Biochemist: The target is 50S ribosomal protein L29 from Nitrosopumilus sp.: MNKDNYNGILGQLKAIREKMKKQLEEHFQELSANPTPKRRQKLDLKVALIREALADNYKMIEKEKNKHDNE

The starting nanobody, numbered sequentially along its chain, is: QVQLVETGGGLVQAGGSLRLSCAASGNISKFYAMGWYRQAPGKQRELVAAITNDGSTNYADSVQGRFTISRDNAKNAVYLQMNSLTPEDTAVYFCNAVRRFGSSPMFQLDYWGQGTQVTVSS

The two are predicted to dock like this:
Amino acid sequence: MNKDNYNGILGQLKAIREKMKKQLEEHFQELSANPTPKRRQKLDLKVALIREALADNYKMIEKEKNKHDNE
Amino acid sequence: QVQLVETGGGLVQAGGSLRLSCAASGNISKFYAMGWYRQAPGKQRELVAAITNDGSTNYADSVQGRFTISRDNAKNAVYLQMNSLTPEDTAVYFCNAVRRFGSSPMFQLDYWGQGTQVTVSS
């Protein structure tokens, strides 16, 4: 893996994306295990917030790629 | 897309003062926090001062009471007033800006300036 990409803005964005995906997977696994209604409500909120953050992260990755391509 | 440019570094005698400025390209209201880090030769980069988007400040113990961080949203800039300087304050000072995705520090993006040298002679 190229260290310069990991330390630059695009690399940081991709690392954050992977952390978000991993956390979503963990939440989906807990949801599939039939949690209590109160816990399910908390998990649904957590999933919704991460999905919104992931969408914003994706937009920033695309902007950073287009900036690089235009240079 | 965001660029941070530090100014105000230089050479100063012990007991003196300096004011660092960090100008940001882009609207700083999108950042969770901005701040200053420093790195002396052979040492790790360390936090000096930070200011969050709600105005809260945080200082390293070694600079508490001597340094003051401030923000001017209209000028899109962050400042570090450094008083009572000692040779141990000698370092390259970096401006930092943090954008968070959501409320978790696990999902944060850091922007860095190129640094400005501060040298305090005895």

How does it sit?

Structural biologist: Its CDR3 loop lies against the target's helices. Binder F101 nestles among target L13, I16, M20, D56, N57 and M60, beside a salt bridge from binder R99 to target D56. Binder M106 and F107 meet target Q23, while binder L109 and Y111 cover target I9. Every structure and outcome here is a computer prediction, with nothing measured.

Biochemist: What does R99H+F101V do?

Structural biologist: It replaces that salt-bridging arginine and the central phenylalanine, and comes out behind in the prediction. No reliable pose emerges, but both side chains shorten, which may leave the center underfilled.

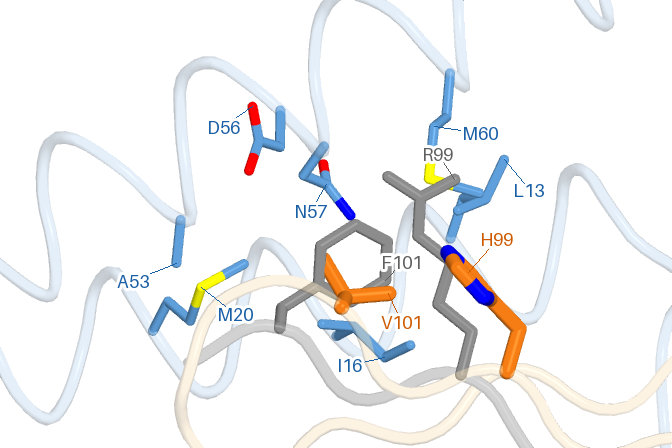
R99H+F101V near target I16, D56 and M60, with old side chains gray, new ones orange and target residues blue. In every panel, a dashed line is a polar contact in that particular model; the text goes by what most predictions agree on, which may be fewer bonds.

Biochemist: And R99D+F101I+G102Y+Y111K?

Structural biologist: Besides the same central pair, this alters G102, which grazes target A53, and Y111, on target I9. The calculation disfavors it, and the placement is uncertain. An aspartate facing target D56 could be repelled.

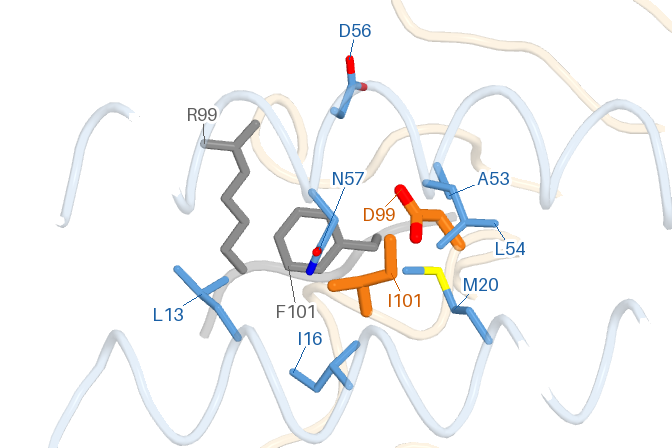
R99D and F101I with target I16, M20 and D56.

Biochemist: What about F107W+L109W?

Structural biologist: F107 rests on target K19, M20 and Q23, and L109 on target I9, Q12 and L13. The variant scores below the starting design, still our template, and has no dependable pose. Two tryptophans may be too bulky against these helices.

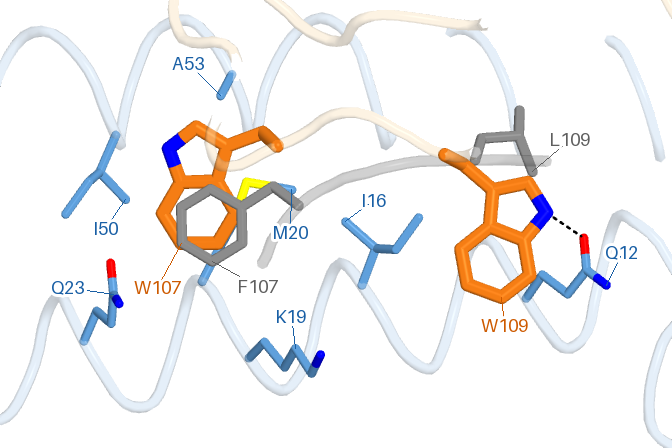
F107W+L109W beside target Q12, I16 and M20.

Biochemist: And F107A+L109I, at the same positions?

Structural biologist: Exchanging those two hydrophobic contacts this way is predicted to weaken binding. The geometry is unresolved, though alanine presumably cannot cover target M20 as a ring does.

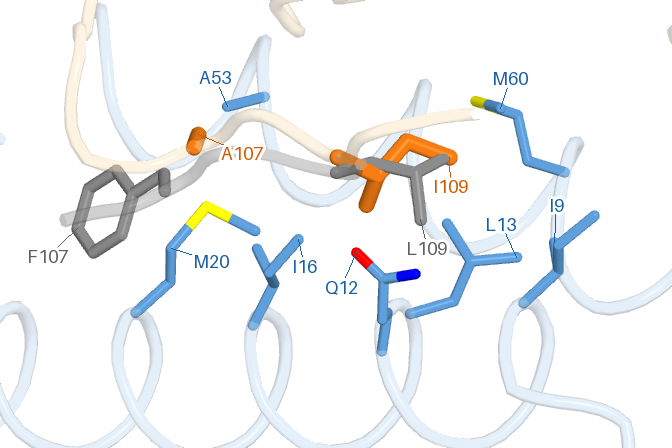
F107A+L109I among target L13, I16 and M20.

Biochemist: How does S104H+Q108Y fare?

Structural biologist: S104 has no stable contact, and Q108 only brushes target Q12 and I16. The pair comes out ahead in the prediction and becomes the template. H104 lies against target L49 and I50, while Y108 remains marginal, so the histidine's new hydrophobic contact is the likelier cause, though it isn't isolated. The backbones of binder G102 and S103 gain hydrogen bonds to target D56 and E52 respectively, and binder D110 loses its backbone bond to target Q12.

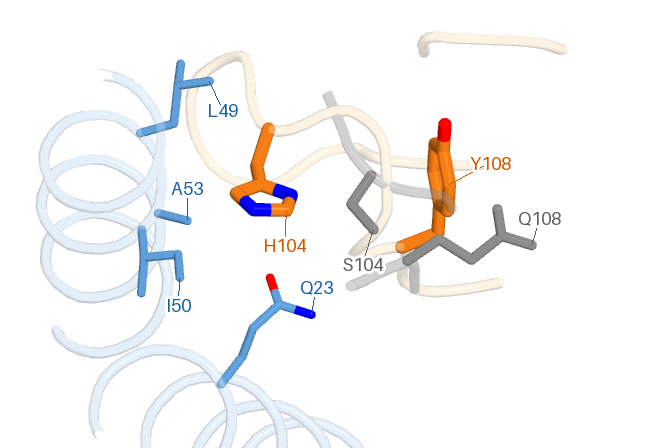
S104H+Q108Y with target L49 and I50, the old binder overlaid on the new pose.

Biochemist: What happens with L109V+D110N?

Structural biologist: L109 now touches target I9, Q12, L13 and I16, and D110 skims target Q12. The variant scores far below the template. With no trustworthy pose, I can't tell why these modest changes cost so much.

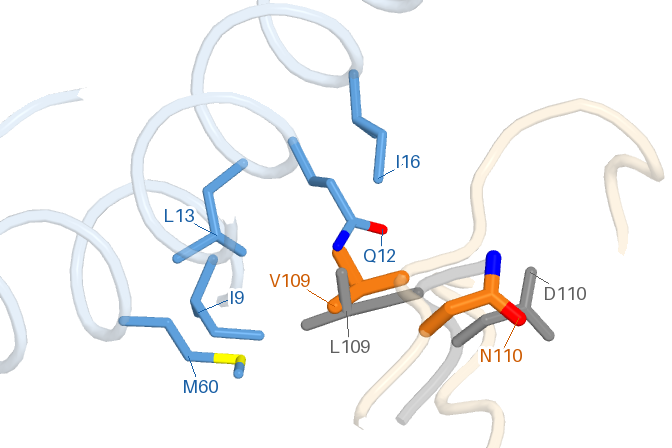
L109V+D110N near target I9, Q12 and L13.

Biochemist: And G102H+F107E?

Structural biologist: G102 bonds to target D56 through its backbone, and F107 covers target I16, K19, M20 and Q23. The edits are predicted to be very damaging, and the binder finds no clear position. Glutamate probably suits that largely greasy patch poorly, and histidine may crowd the turn.

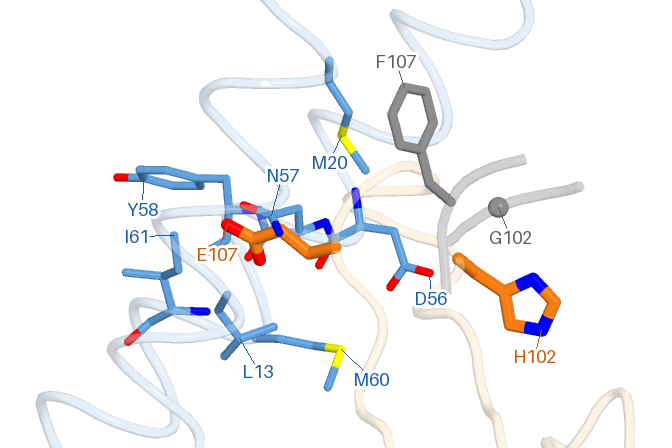
G102H+F107E overlaid on the template's pose, with target M20, D56 and M60.

Biochemist: What of S103N+P105L+L109F+Y111H?

Structural biologist: S103 hydrogen-bonds to target E52, P105 grazes target L49, L109 spans target I9 to I16, and Y111 leans on target I9. The calculation strongly disfavors the set. No pose is reliable, but losing proline could loosen the loop, and phenylalanine may be oversized.

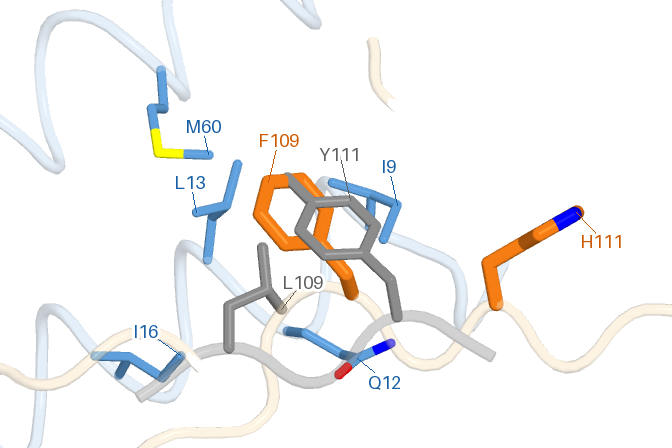
L109F and Y111H overlaid on the template's pose, with target I9, Q12 and L13.

Biochemist: How about L109I+D110E?

Structural biologist: These replace the leucine on that same patch and the aspartate skimming target Q12. They are predicted to be tolerated, about level with the template, which stays. I109 keeps only target Q12, E110 has no lasting partner, and binder Q1 loses a contact with target K67. Leucine's broad contact therefore seems dispensable.

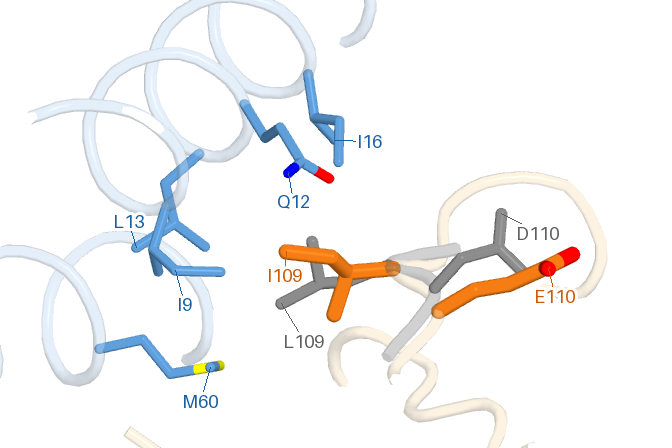
L109I+D110E beside target Q12, L13 and I16.

Biochemist: What comes of R99Y+F101L+S103R+D110N?

Structural biologist: R99 pairs with target D56, F101 fills the center, S103 bonds to target E52, and D110 lightly touches target Q12. Together the edits are predicted to strengthen binding, and all enter the template. Y99 hydrogen-bonds to target D56 and rests on M60. L101 fits a smaller patch, target I16, A53, D56 and N57, while binder L109 shifts from target I16 toward M60. R103 keeps the backbone bond and adds a salt bridge to target E52, and N110's backbone bonds to target Q12. Better polar pairing plausibly helps, but no edit can take sole credit.

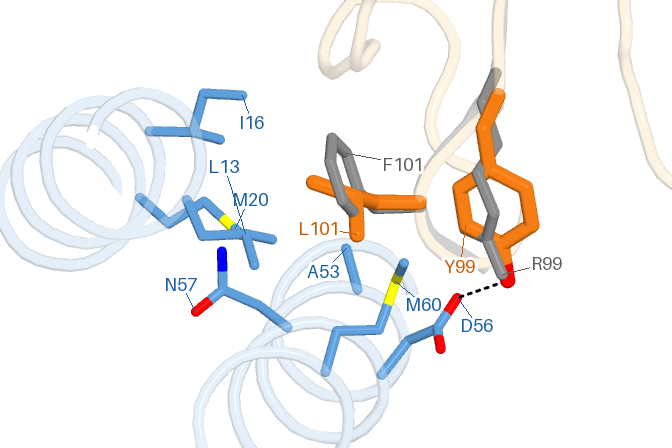
R99Y and F101L with target I16, A53, D56 and M60.

Biochemist: And L101D+R103L+L109P+Y111V?

Structural biologist: L101 holds the center, R103 pairs with target E52, L109 touches target Q12, L13 and M60, and Y111 meets target I9. This falls far behind in the prediction, without a settled pose. It removes the salt-bridging charge and puts an acid near target D56, both likely costs.

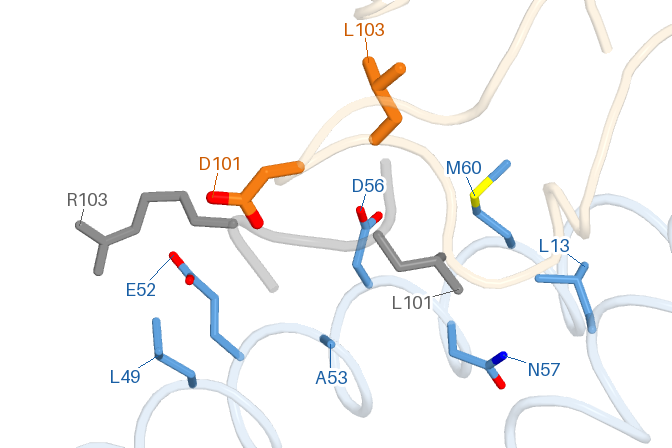
L101D and R103L overlaid on the template's pose, with target E52, A53 and D56.

Biochemist: What does Y99L+L101I+G102K+Y111F give?

Structural biologist: Y99, L101 and G102 all contact target D56, and Y111 sits on target I9. Predicted binding is much weaker, and the arrangement is unclear. Leucine cannot supply tyrosine's hydrogen bond, and the turn may need glycine's small size.

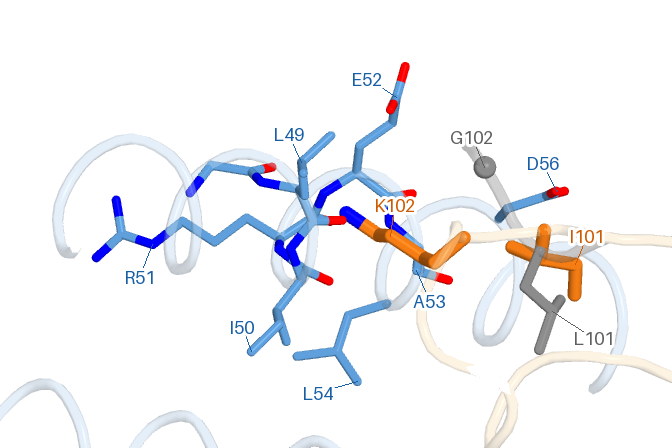
L101I and G102K overlaid on the template's pose, with target E52, A53 and D56.

Biochemist: How does M106E+L109V do?

Structural biologist: M106 has no persistent contact by now, and L109 lies on target Q12, L13 and M60. The pair is predicted to be advantageous and is carried forward. E106 hydrogen-bonds to target Q23, binder F107 regains contact with that glutamine, and V109 settles on target I9. The new bond may explain the gain. L109V and D110N, heavily disfavored together earlier, now coexist in the template, so context evidently matters.

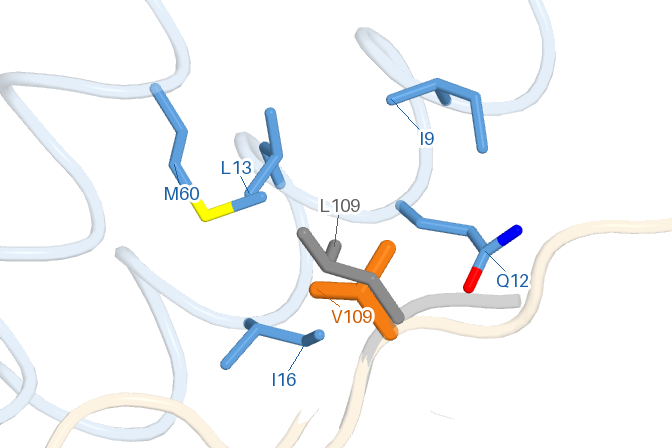
L109V among target I9, Q12, L13 and M60.

Biochemist: And H104F+Y111I?

Structural biologist: H104 lies against target L49 and I50, and Y111 against target I9. The variant scores far below the template and cannot be placed with confidence. Both replacements are hydrophobic, so shape or a polar group may matter at one or both sites.

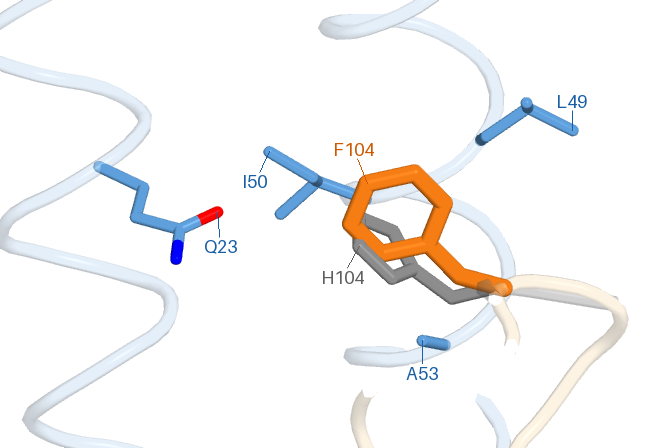
H104F near target Q23, L49 and I50.

Biochemist: What about G102L+P105S+F107H+N110Y?

Structural biologist: The backbones of G102 and N110 bond to target D56 and Q12, P105 has no steady partner, and F107 covers target I16, M20 and Q23. The calculation heavily disfavors this, leaving the pose in doubt. Replacing glycine and proline may reshape the turn, and histidine is less hydrophobic than phenylalanine.

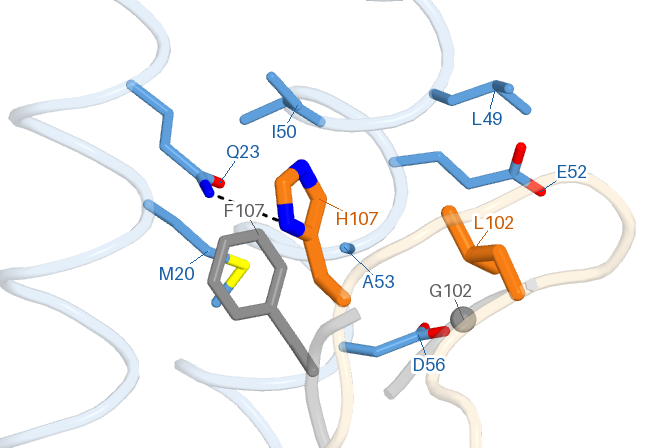
G102L and F107H with target M20, Q23 and D56.

Biochemist: And Y32P+R103F+H104S+N110Q?

Structural biologist: Y32, in CDR1, makes no regular contact. R103 pairs with target E52, H104 meets target L49 and I50, and N110 bonds to target Q12. The set is predicted to be severely damaging. No credible pose results, but the neighboring salt bridge and ring contact are presumably both lost.

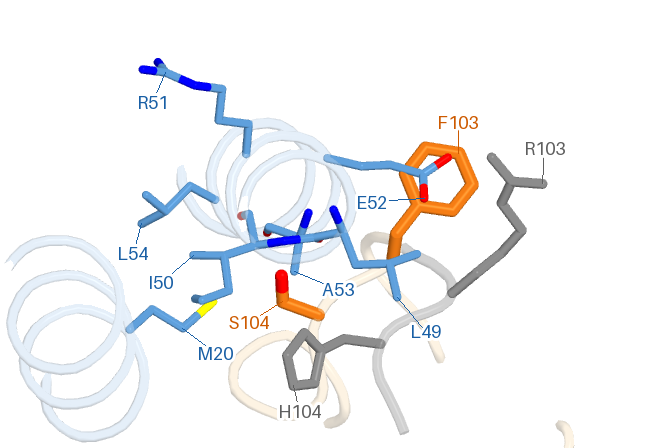
R103F and H104S overlaid on the template's pose, with target L49, I50 and E52.

Biochemist: What happens with Y99V+R100M+L101I+N110R?

Structural biologist: Y99 bonds to target D56, R100 brushes it, L101 sits alongside, and N110 bonds to target Q12. The variant comes out far behind in the prediction, with no firm placement. Valine lacks the hydroxyl, and isoleucine, branched close to the backbone, may fit the center poorly.

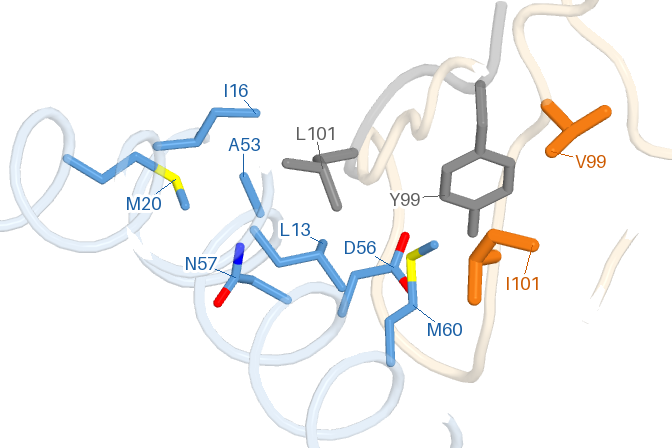
Y99V and L101I overlaid on the template's pose, with target I16, D56 and M60.

Biochemist: And A33S+Y99R+H104S+Y108G?

Structural biologist: A33 has no stable contact, Y99 engages target D56 and M60, H104 covers target L49 and I50, and Y108 skims target Q12 and I16. This scores below the template. R99 touches target M60 without recovering its salt bridge, and S104 merely grazes target A53. S33 and G108 contribute little contact, like their predecessors, so the losses at 99 and 104 probably outweigh binder V109's added contact with target L13.

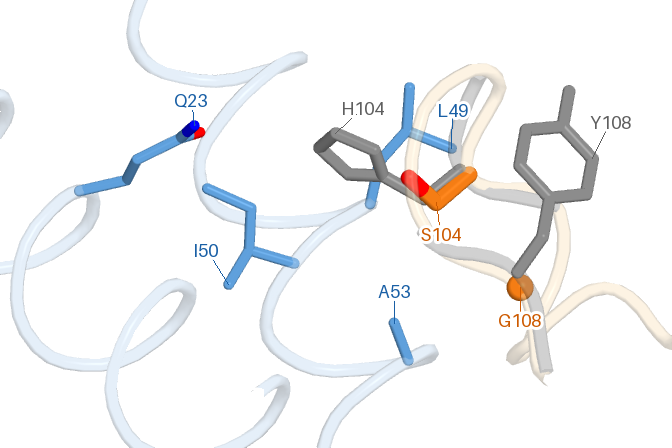
H104S and Y108G with target L49, I50 and A53.

Biochemist: Which design is best overall?

Structural biologist: The template carrying R99Y+F101L+S103R+S104H+M106E+Q108Y+L109V+D110N. It scores far above the start, though its predicted interface is only moderately confident. Its sequence is: QVQLVETGGGLVQAGGSLRLSCAASGNISKFYAMGWYRQAPGKQRELVAAITNDGSTNYADSVQGRFTISRDNAKNAVYLQMNSLTPEDTAVYFCNAVYRLGRHPEFYVNYWGQGTQVTVSS

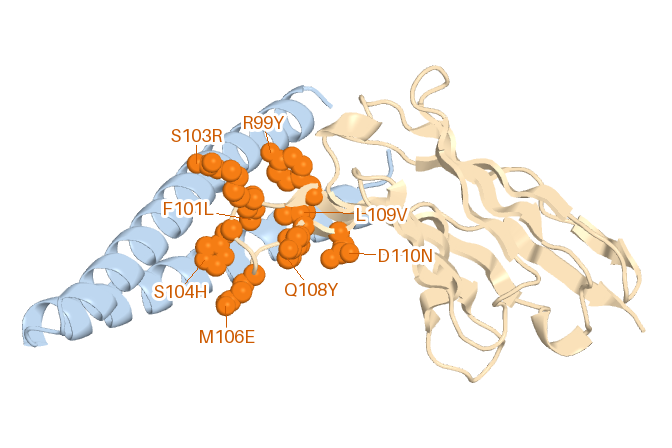
The final complex, target pale blue and binder pale orange, with side chains that differ from the start as orange spheres.

Biochemist: So what does this target want from a binder?

Structural biologist: The predictions favor a CDR3 that covers the helices' hydrophobic patches and pairs with the polar residues around them. For the hydrophobic part, that means leucine at binder 101 against target I16 and A53, histidine at 104 on target L49 and I50, phenylalanine at 107 over target I16 and M20, and tyrosine at 111 on target I9. Position 109 takes a modest aliphatic side chain, depending on context.

For the polar part, they favor tyrosine at binder 99 for target D56, arginine at 103 for target E52, glutamate at 106 for target Q23, and backbone bonds from G102 and N110 to target D56 and Q12.

Since edits always come in groups, the warnings are inferences. The calculation disfavors variants with acids facing target D56, valine or isoleucine at binder 101, large rings at 109, or any tested replacement of G102, P105, F107 or Y111.